The target is a bacterial DUF86 domain-containing protein.

Target sequence: MSKIDDLTRLKHIRDAAAEALFFIENKTREDLDTNRMLSLALVRLIEIIGEAANHVSESSKTKYVKIPWRQIIGMRNRIIHAYFDVDLEIVWQVITQDLFPLIVEVEKAIEDLES

Starting nanobody: QVQLVESGGALVQPGGSLRLSCAASGFTSSFYGWRWYRQAPGKEREWVAYIMGSEALISYEDSVKGRFTISRDDARNTVYLQMNSLKPEDTAVYYCAKKDFLGMGMWEESWGQGTQVTVSS

In silico complex, binder last:
């Protein structure tokens, strides 16, 4: 595994998090209950974040300690329940409260790897 | 391609204030992010402030919190950095960067050429 592989995975985390924030712009928590296309898209984006985070190398995970690796990877596993059992309140909380701070830290790591 | 032009850099005394501007050419997507960076002599470029989305999700680097304010004017395609209580440690070339959403998870990043801020005692 190379630094280019880690860089690619970090960019996937950033882009998926940014797209989730884009999709909920001007949306409410109620929209997750009433707009199935939106809620399915948001769940998929969170899964992408967790999957990409899981595949970042251990060396990068130990270097970029401000990224909450265990929380991100664990969220992917909670989203992938048996079947379609997804807690949309948790989805909303993750997107509205956690994704922008994540983007900030992931972009710092991307810039460090590119330098 | 989006073109960015920074302005507002100057020489100021410690404790002074400056407002930096960064104007983008043309129209951009309805969702995009703006960032300010700075690079002091002999140092690596560091992130200063980030604003994303029309609802203004904002974050600051710790050393500037409470002193600097990022804002945007979508009608003018411009981002601002209001810098108050300036310190000699804020001396740097300040750069703006803009990310444009091009659809379906594609993003384009553009950088300005920089504007010099000097805080001398």
């Amino acid at each position: 595994m190379s630094k280019i592989d880690d860089l690619t995975r970090l960019k996937h985390i950033r882009d998926a998090a940014a797209e989730a924030l884009f999709f909920i712009e001007n949306k409410t928590r109620e929209d997750l209950d009433t707009n199935r296309m939106l809620s399915l898209a948001l769940v998929r984006l969170i899964e992408i974040i967790g999957e990409a985070a899981n595949h970042v190398s251990e060396s990068s995970k130990t270097k970029y300690v401000k990224i909450p690796w265990r929380q991100i990877i664990g969220m992917r596993n909670r989203i992938i329940h048996a079947y379609f059992d997804v807690d949309l309140e948790i989805v909303w909380q993750v997107i509205t409260q956690d994704l922008f701070p994540l983007i900030v830290e992931v972009e710092k790591a991307i810039e460090d790897l590119e330098s | 391609q989006v073109q960015l032009v920074e302005s507002g850099g100057a020489l100021v005394q410690p404790g002074g204030s400056l407002r930096l501007s960064c104007a983008a050419s043309g129209f951009t997507s309805s969702f995009y992010g703006w960032r300010w960076y700075r690079q002091a002599p002999g140092k690596e470029r560091e992130w200063v402030a980030y604003i994303m989305g029309s609802e203004a999700l904002i974050s600051y680097e710790d050393s500037v919190k409470g002193r600097f304010t990022i804002s945007r004017d979508d009608a003018r395609n411009t981002v601002y950095l209001q810098m108050n209580s300036l310190k000699p440690e804020d001396t740097a070339v300040y750069y703006c960067a803009k990310k444009d959403f091009l659809g379906m998870g594609m993003w384009e990043e553009s950088w300005g050429q920089g504007t010099q801020v000097t805080v001398s005692s």

All structures and changes in binding described here come from computation, not experiment.

The first variant changes R to E at position 35 of the binder (numbered sequentially), in CDR1, where the arginine forms salt bridges with the target's E107 and E111. It ranks far lower than the starting design, our incumbent. No reliable pose emerges, probably because an acid now faces acids.

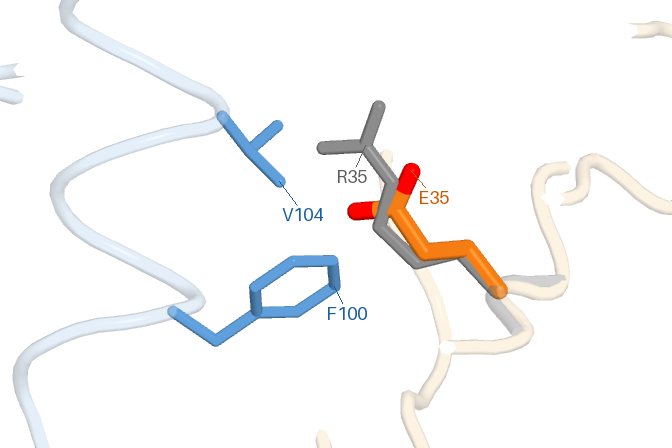
R to E at 35 near target F100 and V104, old binder overlaid on the new pose (old side chain gray, new orange, target blue). Here and below, any dashes link polar atoms that lie close in one sampled model; the discussion ignores those that don't recur across predictions.

In CDR3, K to D at position 99 replaces a lysine that pairs with target E107 while lying near the like-charged R14. This ranks far lower, and its placement is uncertain. Repulsion from E107 presumably outweighs any attraction to R14.

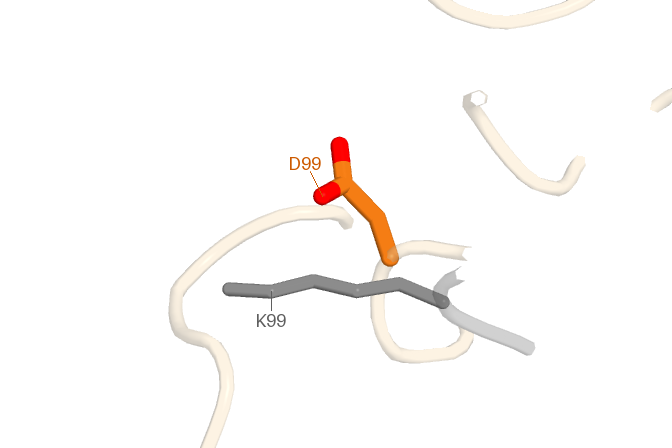
K to D at 99, old binder overlaid on the new pose.

F to L at position 101 alters a CDR3 residue resting against target F22. The variant ranks lower. Its pose is unsettled, but leucine may be a poor substitute for contact between aromatic rings.

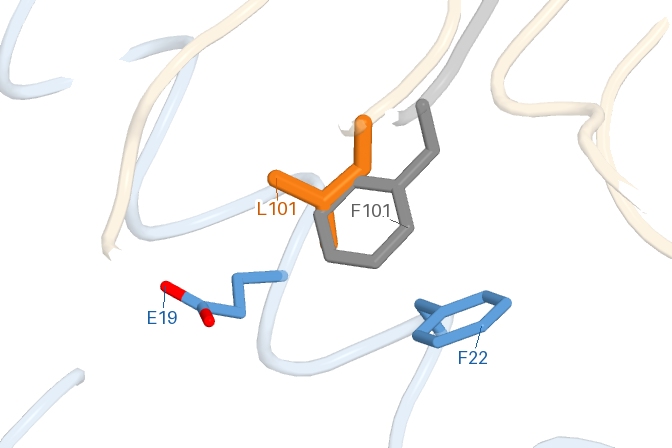
F to L at 101, with target E19 and F22.

Y to K at position 50 removes a CDR2 ring lying across the target's F100, V104 and E107. The result ranks far lower, with no dependable pose. A slender, charged chain probably cannot cover this largely hydrophobic patch.

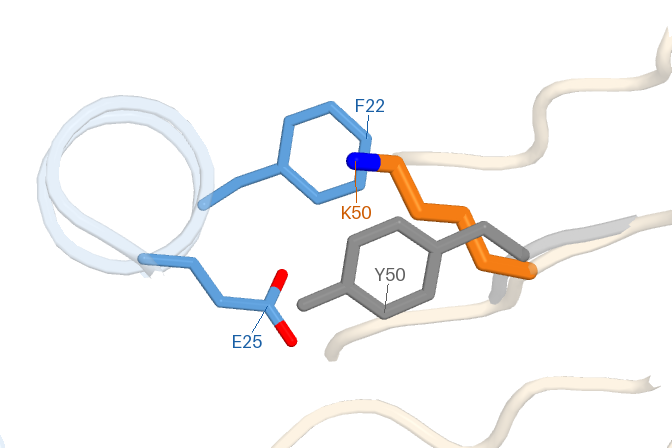
Y to K at 50 near target F22 and E25, old binder overlaid on the new pose.

Y to R at position 50 replaces the same ring with a flat, charged group. It too ranks far lower and cannot be placed with confidence, suggesting that a possible pairing with target E107 does not make up for the tyrosine.

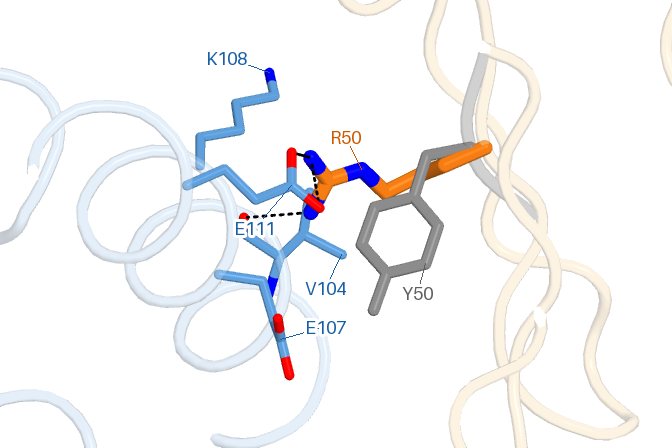
Y to R at 50 near target V104, E107, K108 and E111, old binder overlaid on the new pose.

The next variant combines R to S at position 35, G to L at 53 and S to T at 54. R35 holds its salt bridges, G53 grazes target E25, and S54 hydrogen-bonds to E25 through backbone and side chain. The combination ranks far lower and has no clear pose. Losing R35 could be enough, but the effects cannot be separated.

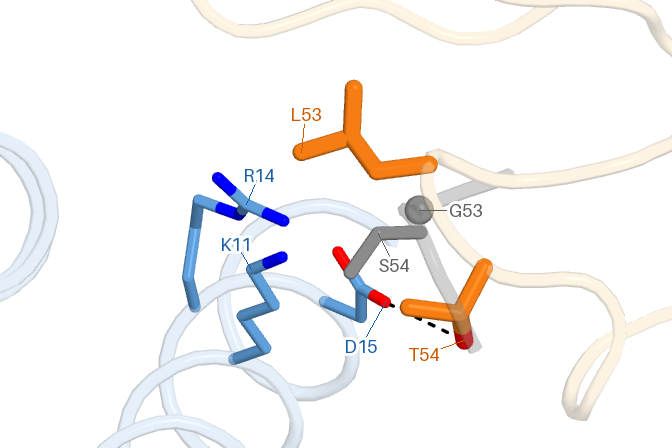
S to T at 54 and G to L at 53 near target K11, R14 and D15, old binder overlaid on the new pose.

K to R at position 99 swaps the lysine between target E107 and R14 for another base. This ranks higher and becomes the incumbent. Arginine keeps the E107 salt bridge and now also lies against R14. Guanidinium groups can stack despite their like charge, which may explain the gain.

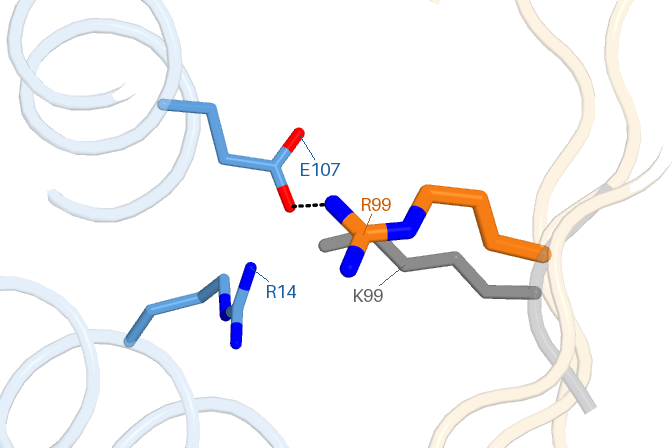
K to R at 99, with target R14 and E107.

E to R at position 55 comes with I to T at 58 and L to F at 102. In CDR2, E55 brushes target E25 and N26, and I58 brushes target F100; L102 in CDR3 has no lasting contact. The variant ranks higher, and all three mutations carry forward. R55 hydrogen-bonds to the target backbone at I24 and K27, while T58 and F102 remain peripheral. Elsewhere, binder D62 gains a salt bridge to target K66, F101 reaches target A18, and the M104 backbone bonds to target E19, though L57 leaves target L21. Replacing an acid near E25 with a hydrogen-bond donor plausibly helps, but this variant cannot assign credit.

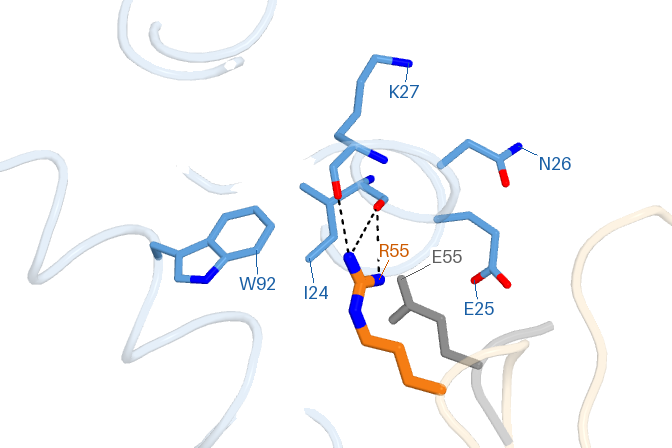
E to R at 55, with target I24, E25, N26, K27 and W92.

R to T at position 55 changes only that backbone-binding arginine. Against the new incumbent, it ranks far lower. Threonine finds no steady partner, and the binder also loses the R35 bridge to E107, the M52 contact with I103 and the S54 backbone bond to E25. R55 seems to steady the wider interface.

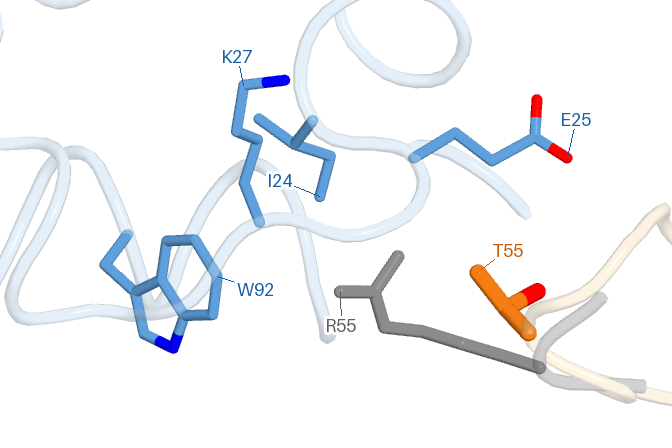
R to T at 55, with target I24, E25, K27 and W92.

In CDR1, F to L at position 31 replaces a ring nestled against target L21, F22 and E25. The variant ranks far lower and lacks a convincing pose. As at binder position 101, hydrophobicity alone appears insufficient beside F22.

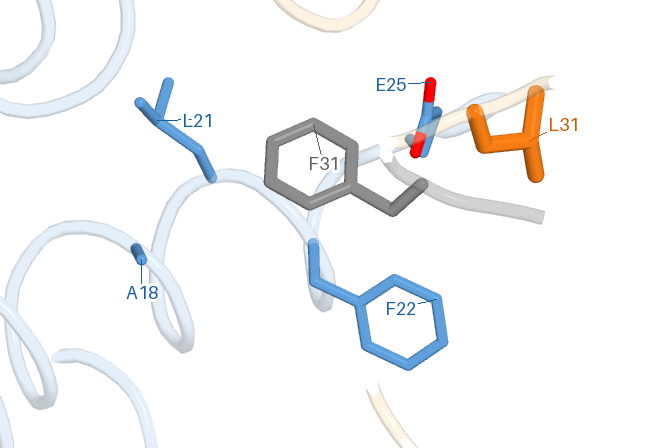
F to L at 31, with target A18, L21, F22 and E25.

R to V at position 55 puts a small hydrophobe where arginine bonds to target I24 and K27. This ranks far lower. Valine touches target F100 instead, while binder F31 and S54 lose their hold on E25. Like threonine, it probably lacks the reach to anchor the loop, and its side chain cannot hydrogen-bond.

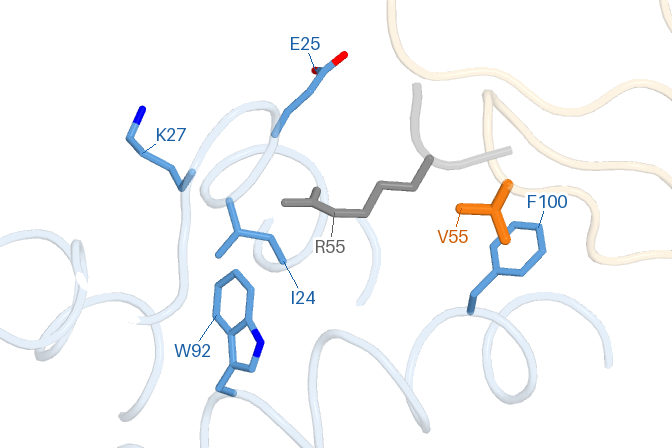
R to V at 55, with target I24, E25, K27, W92 and F100.

G to Y at position 103 adds a ring where CDR3 only skims target E19 and F22. The design ranks lower. Tyrosine does meet F22, and binder M52 reaches target L21, but the D62 bridge to K66 and the M104 bond to E19 disappear. The loop may need glycine's small size or flexibility.

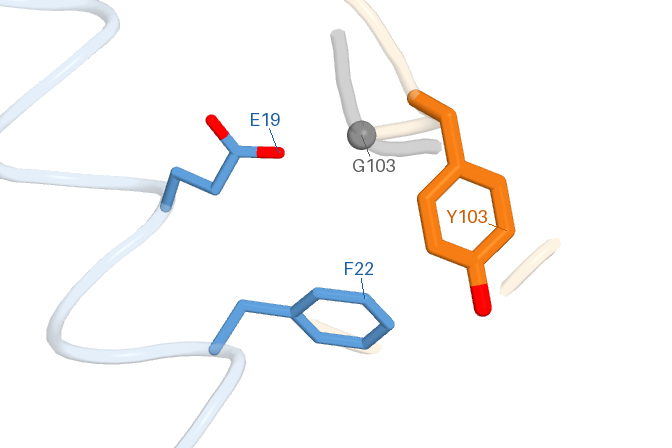
G to Y at 103, with target E19 and F22.

M to L at position 52 alters a CDR2 side chain touching target F100 and I103. Ranking higher, this variant takes over as incumbent. Leucine keeps only F100, and binder L57 regains target L21, while the Y37 packing against E111, the Y50 hydrogen bond to E107 and the W107 contact with R14 are lost. The contacts do not readily explain the gain; perhaps the less flexible leucine costs less to hold in place.

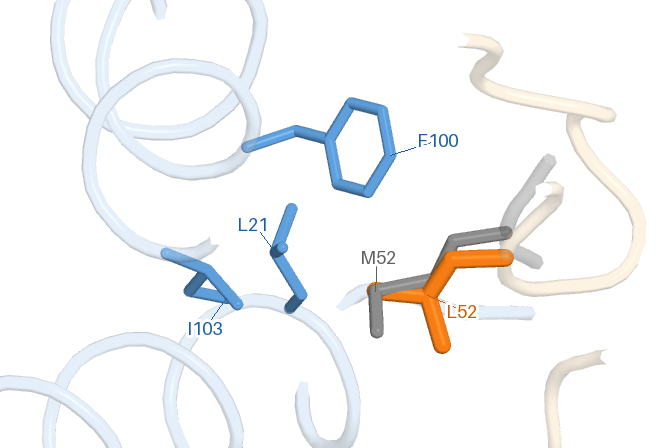
M to L at 52, with target L21, F100 and I103.

Another variant joins S to A at position 29, M to P at 104 and W to E at 107. S29 has no regular partner, the M104 backbone bonds to target E19, and W107 hydrogen-bonds to target D15 while covering A18. Together they rank far lower, with no trustworthy pose. Proline lacks a backbone NH and glutamate could repel D15, so either might contribute.

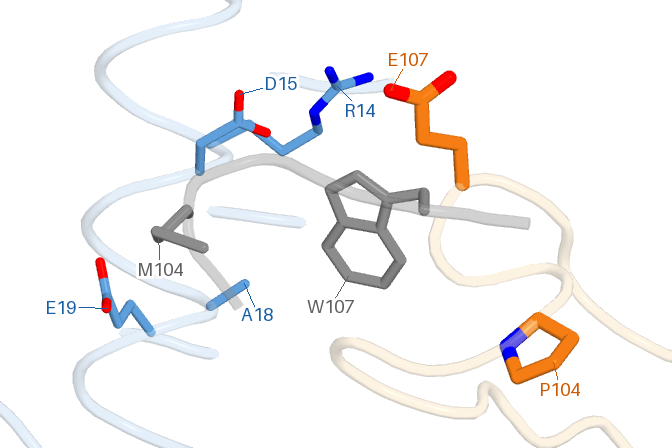
W to E at 107 and M to P at 104, with target R14, D15, A18 and E19.

Y to N at position 32 changes a CDR1 residue with no persistent target contact. It ranks about level with the incumbent, which stays. Asparagine is equally unengaged. Binder Y37 regains packing against E111, while F101 loses E19 and F22 and W107 loses A18, apparently with little net effect.

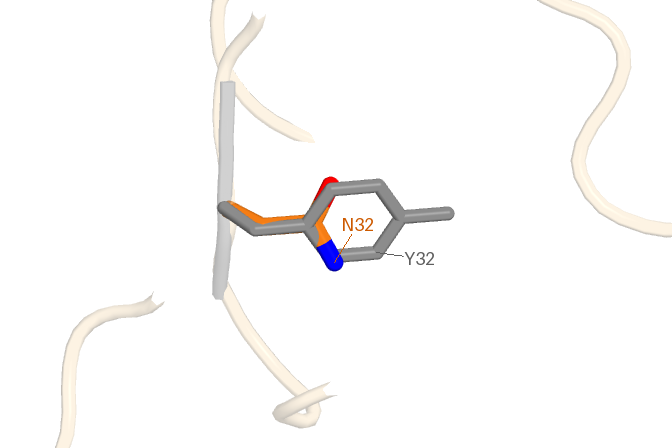
Y to N at 32 in close-up.

W to R at position 107 replaces the CDR3 indole that meets target D15 and A18. The variant ranks lower. Despite the nearby acid, arginine makes no stable contact, and R35 loses its salt bridges. New contacts elsewhere, including binder S30 with target F22, seem not to compensate.

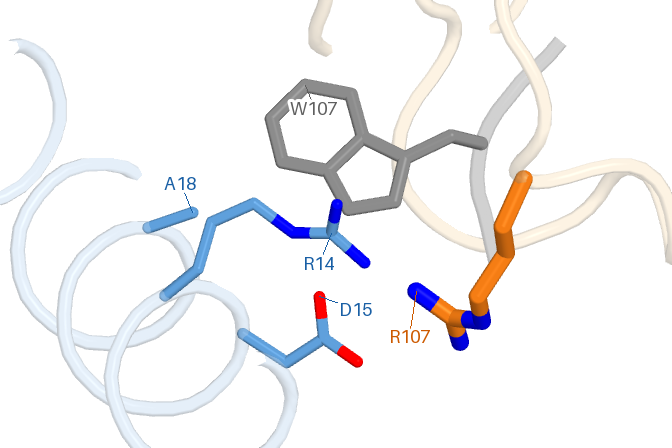
W to R at 107, with target R14, D15 and A18.

L to F at position 52 enlarges the side chain resting on target F100. It ranks far lower. The ring touches both F100 and L21 of the target, while binder L57 loses L21. Crowding is possible, but the contacts do not account for so large a drop.

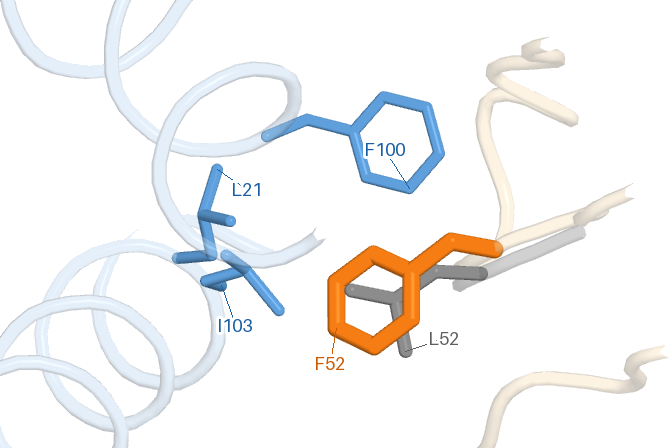
L to F at 52, with target L21, F100 and I103.

R to T at position 35 substitutes a neutral residue for the partner of target E107 and E111. The result ranks far lower, and threonine makes no sustained contact. Losing the salt bridges thus appears costly even without charge reversal.

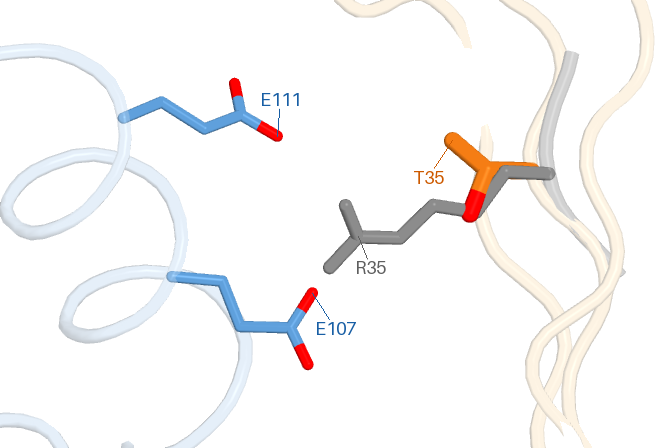
R to T at 35, with target E107 and E111.

W to E at position 107, now alone, replaces the ring beside target D15 and A18. This ranks far lower and yields no settled pose. The drop exceeds that with arginine, consistent with repulsion from D15 adding to the loss of the indole.

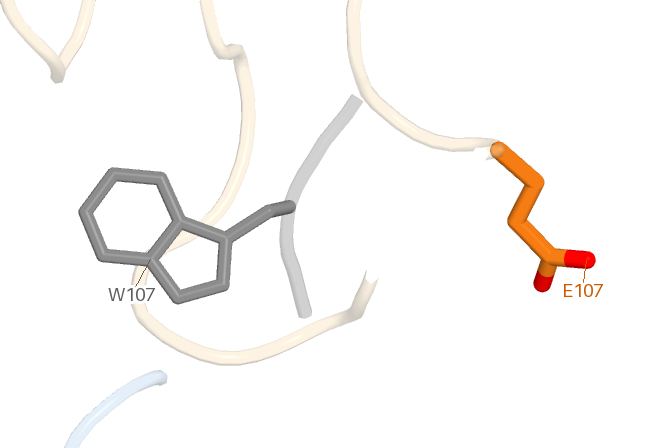
W to E at 107, old binder overlaid on the new pose.

The best design overall is the incumbent carrying L52, R55, T58, R99 and F102. It ranks far higher than the start, and its predicted interface is moderately confident.

Final nanobody: QVQLVESGGALVQPGGSLRLSCAASGFTSSFYGWRWYRQAPGKEREWVAYILGSRALTSYEDSVKGRFTISRDDARNTVYLQMNSLKPEDTAVYYCAKRDFFGMGMWEESWGQGTQVTVSS

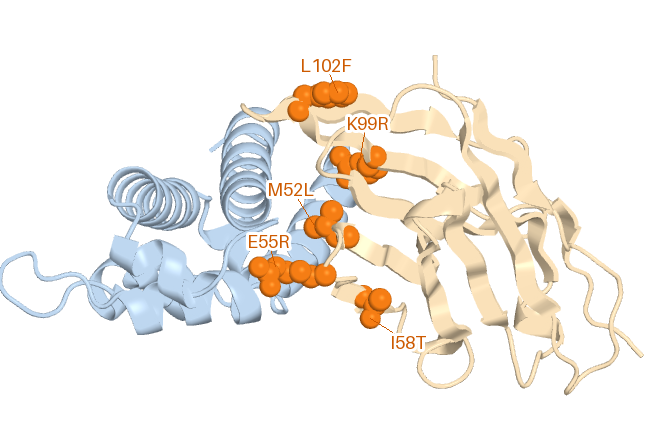
The final complex, with the target pale blue, the binder pale orange and side chains that differ from the start as orange spheres.

The predictions favor a binder that covers the target's exposed hydrophobic helix surfaces and surrounds them with long-reaching arginines. R35 pairs with target E107 and E111, R99 pairs with E107 while lying against R14, and R55 reaches the target backbone at I24 and K27. Aromatic side chains are preferred at binder positions 31 and 101 around target F22, at 50 over target F100 and V104, and at 107 beside target D15 and A18. At 52, leucine is favored over methionine and especially phenylalanine. The modelled hydrogen bonds from S54 to target E25 and from the M104 backbone to target E19 look worth keeping, though neither residue is mutated alone.

The predictions disfavor acids at binder positions 35, 99 and 107, short side chains at 35 and 55, bases in place of the rings at 50 and 107, and a bulky tyrosine at 103. A larger side chain can add a local contact and still lower predicted binding, so it has to be judged by what happens across the whole interface.